Design review of an antibody Fv against a beta-lactamase hydrolase-like protein

The target is the beta-lactamase hydrolase-like protein phosphatase-like domain-containing protein from Gammaproteobacteria.

Target sequence: MPDSTQDNTQDNLRYIKLTDTVAASPQITADDMSAVAAAGYKIVINNRPDGEAMGQPTSEELRQAAEAAGLEYHYYPLNAFNYPGDDLSAMAALFDDPRGVFAFCRSGTRSSNLWISSRSGDAQGQARQHAQQLGFDVSMSMA

Starting Fv, with its heavy (H:) and light (L:) chains each numbered sequentially: VH: QVQLQESGPGLVKPSETLSLTCTVSGFSVSSSIWHWVRQAPGKGLEWLGVIDSKGKTAYNTPFTSRLTISVDTSKNQFSLKLSSVTAADTAVYYCARETSDGFLHWGQGTLVTVSS VL: EIVLTQSPDFQSVTPKEKVTITCRASQSVDDVLHWYQQKPDQSPKLLIKHADELESGIPSRFSGSGSGTDFTLTINSLEAEDAATYYCQQGLLLPFTFGQGTKLEIK

Every structure and binding outcome here comes from computation, and nothing has been measured.

Mutant 1. Honestly, the L:D31K mutant looks like a large step backward in predicted binding. In the starting design, L:D31 in CDR-L1 forms a salt bridge with R106, a loop residue of the target. With lysine there, the Fv can no longer be placed on the target with confidence. The likely cause is that the change removes an attractive pair and sets one positive charge against another. The starting design remains the incumbent.

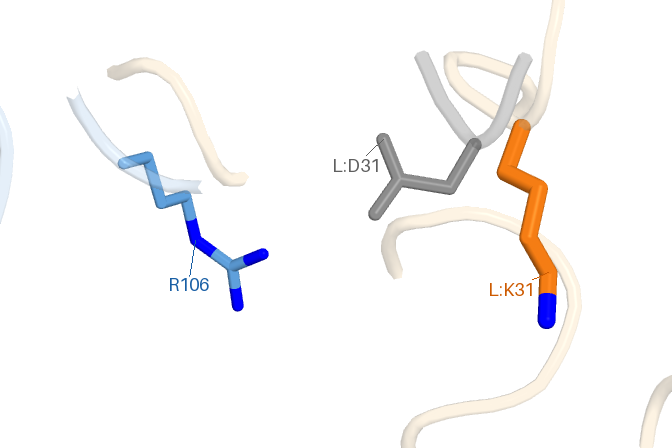
L:D31K beside target R106, with the old side chain in gray, the new one in orange and the target in blue. In every panel, a dashed line is a polar contact in that particular model; the description keeps to bonds found in a majority of the models.

Mutant 2. Versus the incumbent, H:K56F is predicted to bind far worse. H:K56, in CDR-H2, lies against target F81, and the mutant yields no dependable complex. Pairing two aromatic rings can look attractive, but lysine offers a flexible hydrocarbon stem whose charged tip can stay in water. A rigid ring may be unable to follow the same path.

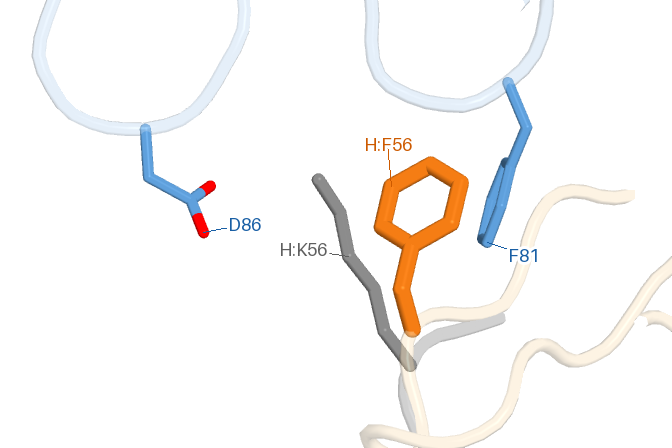
H:K56F laid onto the incumbent's pose, with target F81 and D86.

Mutant 3. It seems that L:D31S, when placed in the incumbent, is strongly unfavorable to modeled binding. Serine cannot reproduce the aspartate's salt bridge to target R106, and the binding geometry again becomes uncertain. Because serine is small and neutral, repulsion and bulk are poor explanations this time. Read alongside the lysine mutant, this suggests that the negative charge itself is needed.

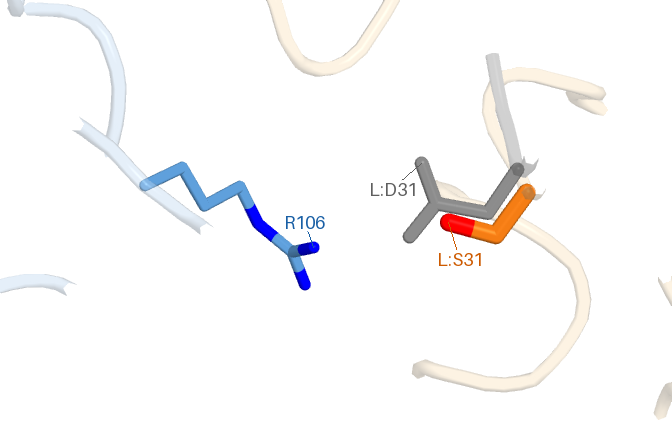
L:D31S shown with target R106.

Mutant 4. The modeling suggests that L:D30R, versus the incumbent, greatly loosens binding to the target. L:D30, in CDR-L1, hydrogen-bonds to T109 in a target helix and rests against target D137, despite their shared negative charge. Arginine could in principle turn that repulsion into attraction, yet no reliable arrangement emerges. Its long side chain may not fit, and it cannot accept a hydrogen bond as aspartate does.

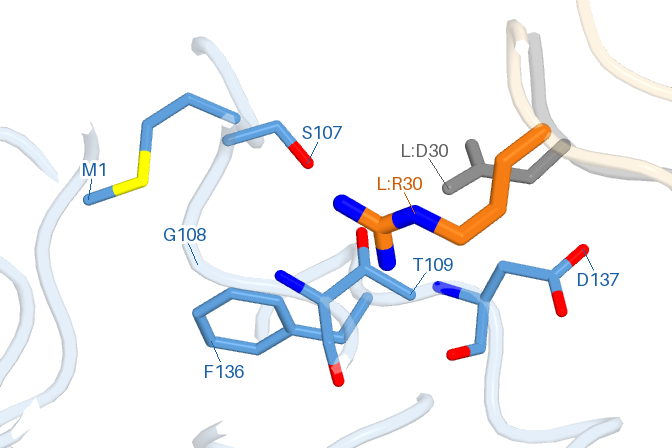
L:D30R overlaid on the incumbent's pose, near target residues including S107, T109 and D137.

Mutant 5. What L:D30N produces, where the target is concerned, is much weaker predicted binding. Asparagine keeps roughly the shape of aspartate and removes the like charge next to target D137, but the model still cannot settle on a complex. Size alone therefore does not account for the sensitivity of this position. The bond to target T109 may depend on a carboxylate, although there are no trustworthy new contacts to confirm it.

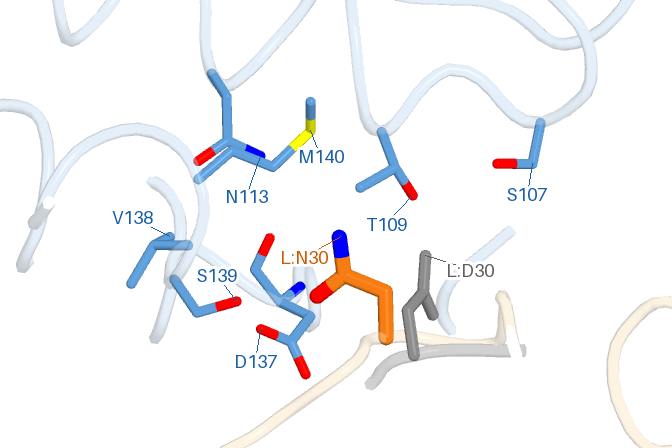
L:D30N among target residues including T109, N113, D137 and M140.

Mutant 6. The H:V50A mutant honestly looks like an improvement in the predictions. This CDR-H2 position touches target F81 as either valine or alanine, and with alanine H:I33 in CDR-H1 also comes into contact with F81. Trimming the branched side chain plausibly lets the ring settle more fully among the heavy-chain loops. H:V50A is carried forward into the new incumbent.

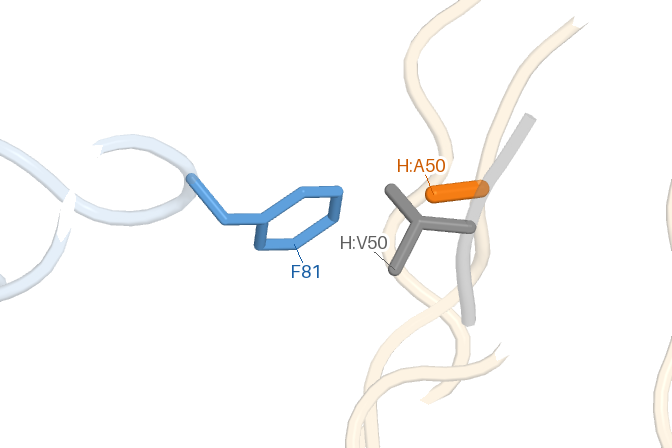
H:V50A next to target F81.

Mutant 7. Against the incumbent, H:D52F binds far worse in the calculation. H:D52, in CDR-H2, is another of the residues bordering target F81, and the phenylalanine mutant has no well-defined binding mode. As at H:56, a hydrophobic neighbor on the target does not guarantee that an aromatic ring will suit. There may simply be too little room around F81.

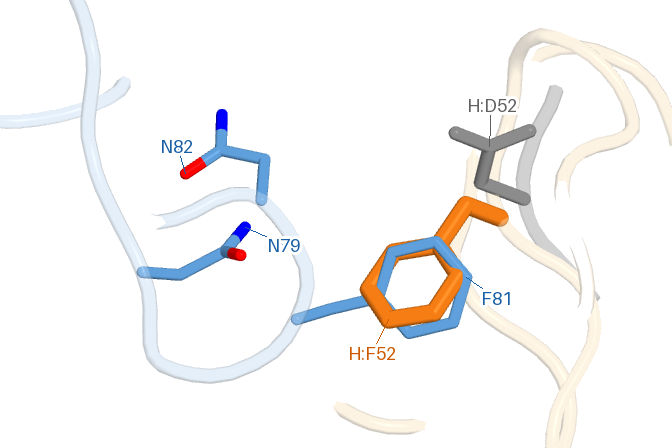
H:D52F laid onto the incumbent's pose, with target N79, F81 and N82.

Mutant 8. It seems that L:L92W, once in the incumbent, is highly unfavorable to predicted binding. L:L92, in CDR-L3, sits against M140 in a target helix. Tryptophan keeps that contact, reaches target T109 and adds a hydrogen bond to target S139, so the contacts do not explain the loss. Crowding near T109, the partner of L:D30, is one possibility. The leucine stays.

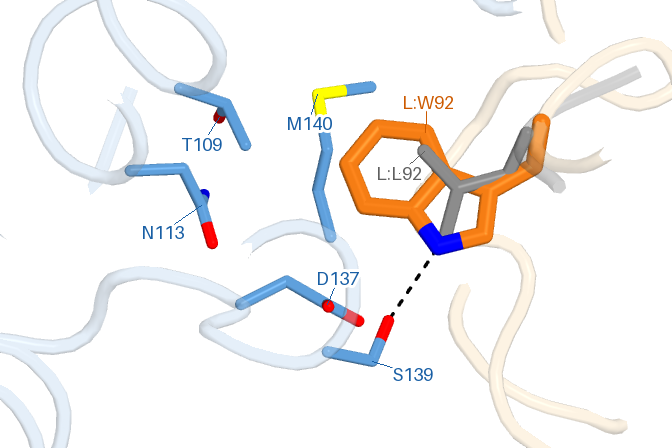
L:L92W with target T109, N113, D137, S139 and M140.

Mutant 9. The modeled complex suggests that H:I33L, versus the incumbent, tightens binding to the target. Both isomers meet target F81 from CDR-H1, so no new partner accounts for the gain. Leucine branches one carbon farther from the backbone, which may match the ring's surface better at the same size. H:I33L joins H:V50A in the incumbent.

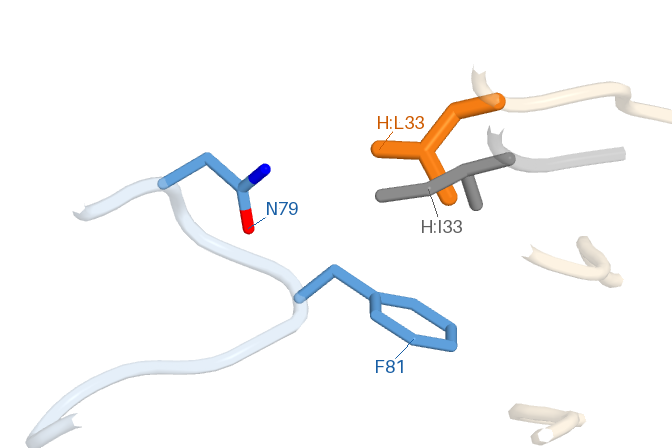
H:I33L beside target N79 and F81.

Mutant 10. What L:S28H produces is much weaker computed binding to the target. L:S28, in CDR-L1, hydrogen-bonds to target D137. Histidine also makes that bond and presses against D137 as well, which leaves the drop unexplained by contacts alone. Perhaps the larger ring disturbs a spot that L:D30 also occupies. The incumbent keeps its serine.

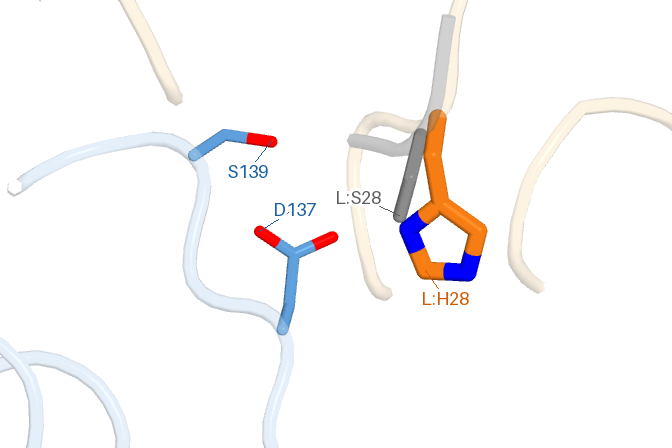
L:S28H near target D137 and S139.

Mutant 11. Versus the incumbent, H:S100G is expected to bind better. H:S100, in CDR-H3, hydrogen-bonds to and leans against E52 in a target loop, whereas glycine only grazes it. The gain thus comes with less direct contact, and its cause is unclear. Glycine allows backbone angles that serine disfavors, so CDR-H3 may adopt a more relaxed shape. H:S100G is added to the incumbent.

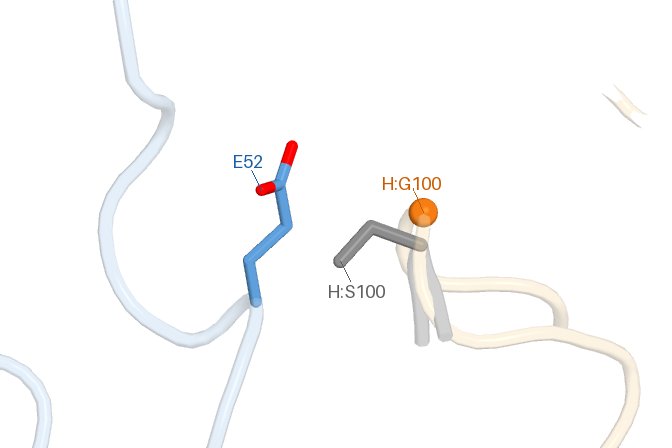
H:S100G shown with target E52.

Mutant 12. Honestly, the L:L92I mutant looks like a step backward in the model. Leucine's close contact with target M140 gives way to glancing contacts with target A80, D137, S139 and M140. The two side chains are similarly hydrophobic, so the loss probably reflects shape, with the earlier branch of isoleucine leaving less surface against the methionine. The change is not kept.

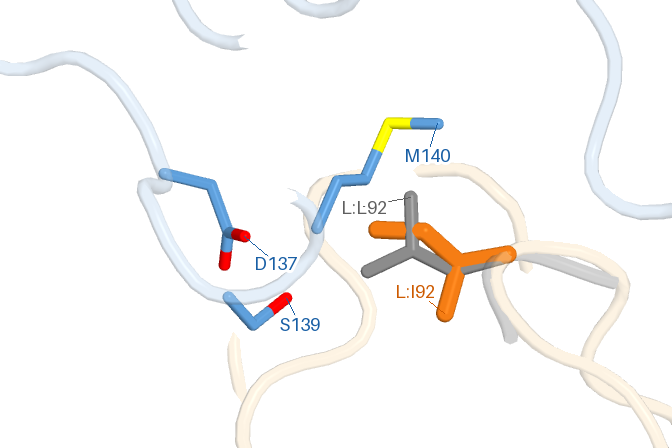
L:L92I with target D137, S139 and M140.

Mutant 13. Placed in the incumbent, L:D30S seems strongly unfavorable to predicted binding. Serine stays in contact with target D137 but loses the aspartate's hydrogen bond to target T109. Arginine, asparagine and serine now all fare badly at this position. Together they suggest that a carboxylate directed at T109 is worth more than any relief from having an acid near D137.

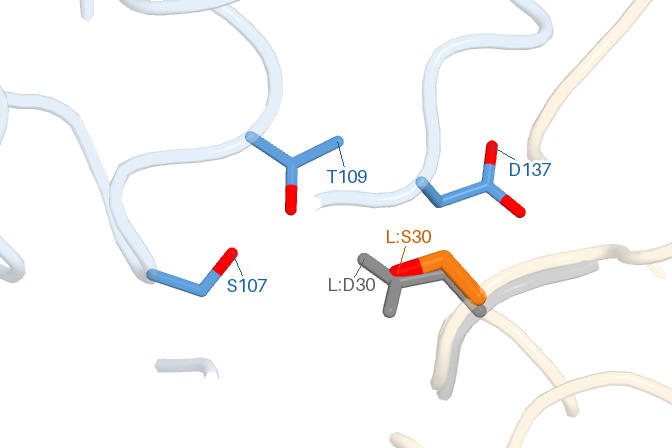
L:D30S alongside target S107, T109 and D137.

Mutant 14. The modeled complex suggests that H:A58G loosens binding relative to the incumbent. H:A58, in CDR-H2, rests against target F81, while glycine hardly reaches it. Even a methyl group appears to give the ring useful support here, and the extra backbone freedom of glycine may add to the cost. The incumbent is unchanged.

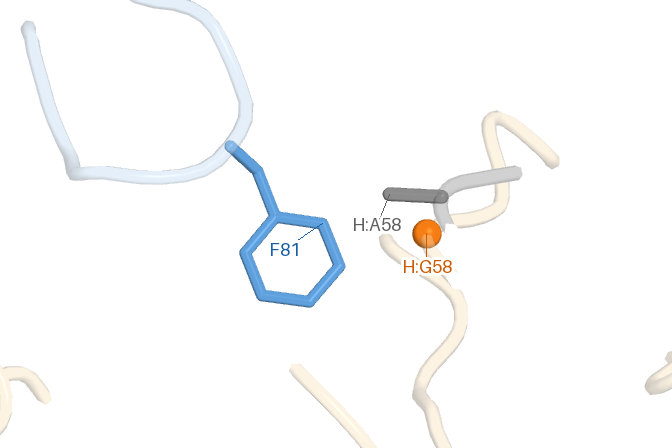
H:A58G next to target F81.

Mutant 15. What H:A58K produces, where the target is concerned, is tighter predicted binding. Lysine preserves alanine's contact with target F81 and adds a hydrogen bond to that residue's backbone. Its stem presumably supplies the nonpolar surface that glycine lacks, while its amine can donate to the backbone carbonyl. H:A58K is carried forward.

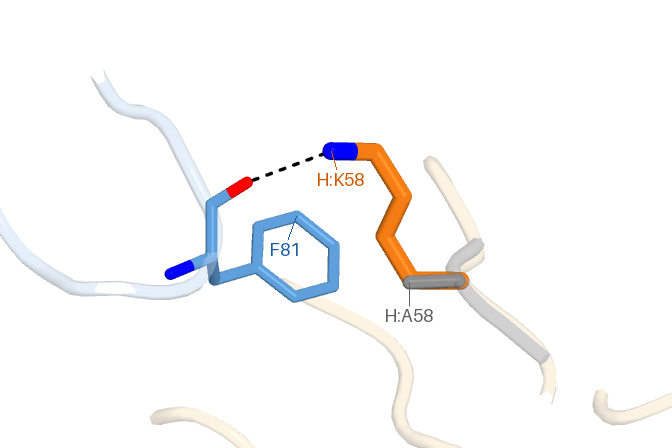
H:A58K next to target F81.

Mutant 16. Compared with the incumbent, L:L92P is predicted to bind worse. Where leucine fits against target M140, proline only brushes it and target A80. Proline has less reach and also constrains the backbone of CDR-L3. Since tryptophan and isoleucine lose as well, this position seems to favor the particular length and shape of leucine, which is retained.

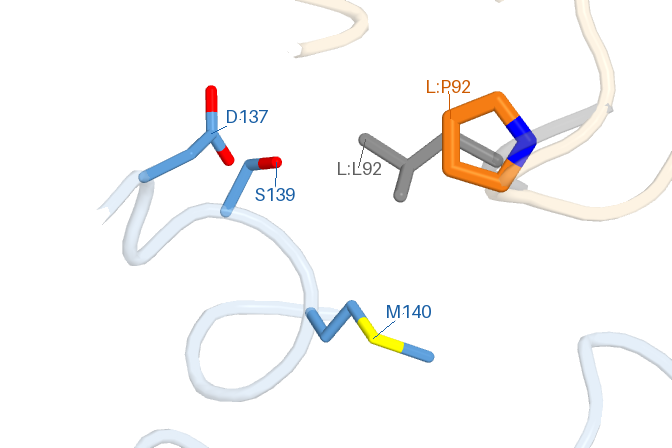
L:L92P near target D137, S139 and M140.

Mutant 17. It seems that H:T99I, when placed in the incumbent, is about neutral for modeled binding. H:T99, in CDR-H3, hydrogen-bonds to the backbone of target E52. Isoleucine gives up that bond and only skims target G51 and E52, while L:D30 gains a packing contact with target T109. Either the bond contributes little or the two effects offset each other. The incumbent keeps its threonine.

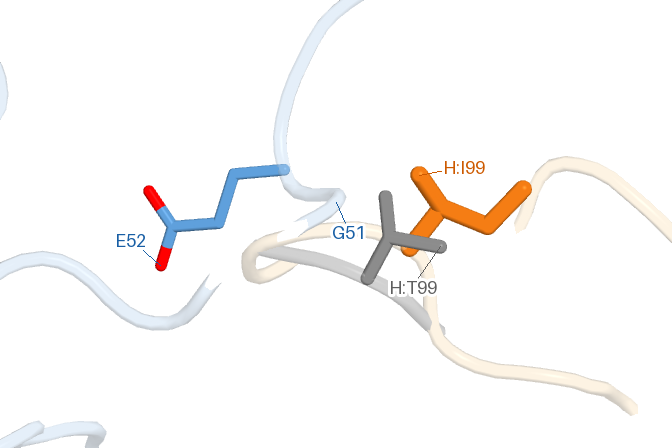
H:T99I with target G51 and E52.

The best design overall is mutant 15, which carries H:V50A + H:I33L + H:S100G + H:A58K. It is predicted to bind far better than the starting Fv, and its interface is modeled with confidence.

Final sequence: VH: QVQLQESGPGLVKPSETLSLTCTVSGFSVSSSLWHWVRQAPGKGLEWLGAIDSKGKTKYNTPFTSRLTISVDTSKNQFSLKLSSVTAADTAVYYCARETGDGFLHWGQGTLVTVSS VL: EIVLTQSPDFQSVTPKEKVTITCRASQSVDDVLHWYQQKPDQSPKLLIKHADELESGIPSRFSGSGSGTDFTLTINSLEAEDAATYYCQQGLLLPFTFGQGTKLEIK

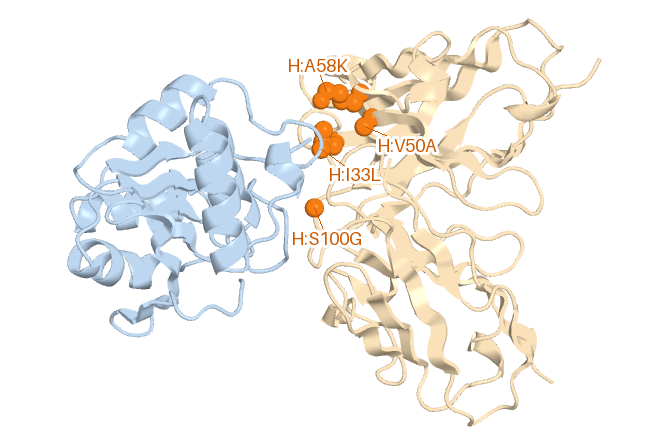
The whole final complex, with the target in pale blue, the Fv in pale orange and the side chains that differ from the start as orange spheres.

The predictions favor a close, uncrowded fit around target F81. That means leucine at H:33, a small alanine at H:50 and a lysine at H:58 that also bonds to the target backbone. H:D52, H:K56 and L:L94 complete the surround, and L:L94 and L:F96 cover neighboring target A80. Phenylalanine at H:52 or H:56 is strongly disfavored, and glycine at H:58 appears to leave too little contact. Near target E52, hydrogen bonds seem to matter less, since glycine is preferred to serine at H:100 and H:99 accepts threonine or isoleucine.

On the light chain, the predictions favor keeping the short polar residues of CDR-L1: aspartate at L:31 for target R106, aspartate at L:30 for target T109 and serine at L:28 for target D137. L:H50 and L:E53 also engage target R106, though neither is varied here. Target M140 is best served by leucine at L:92, with the untested L:L93 alongside. The changes to avoid are neutralizing or reversing either aspartate, putting histidine at L:28, and making L:92 bulkier, shorter or differently branched, even when the new side chain appears to add contacts.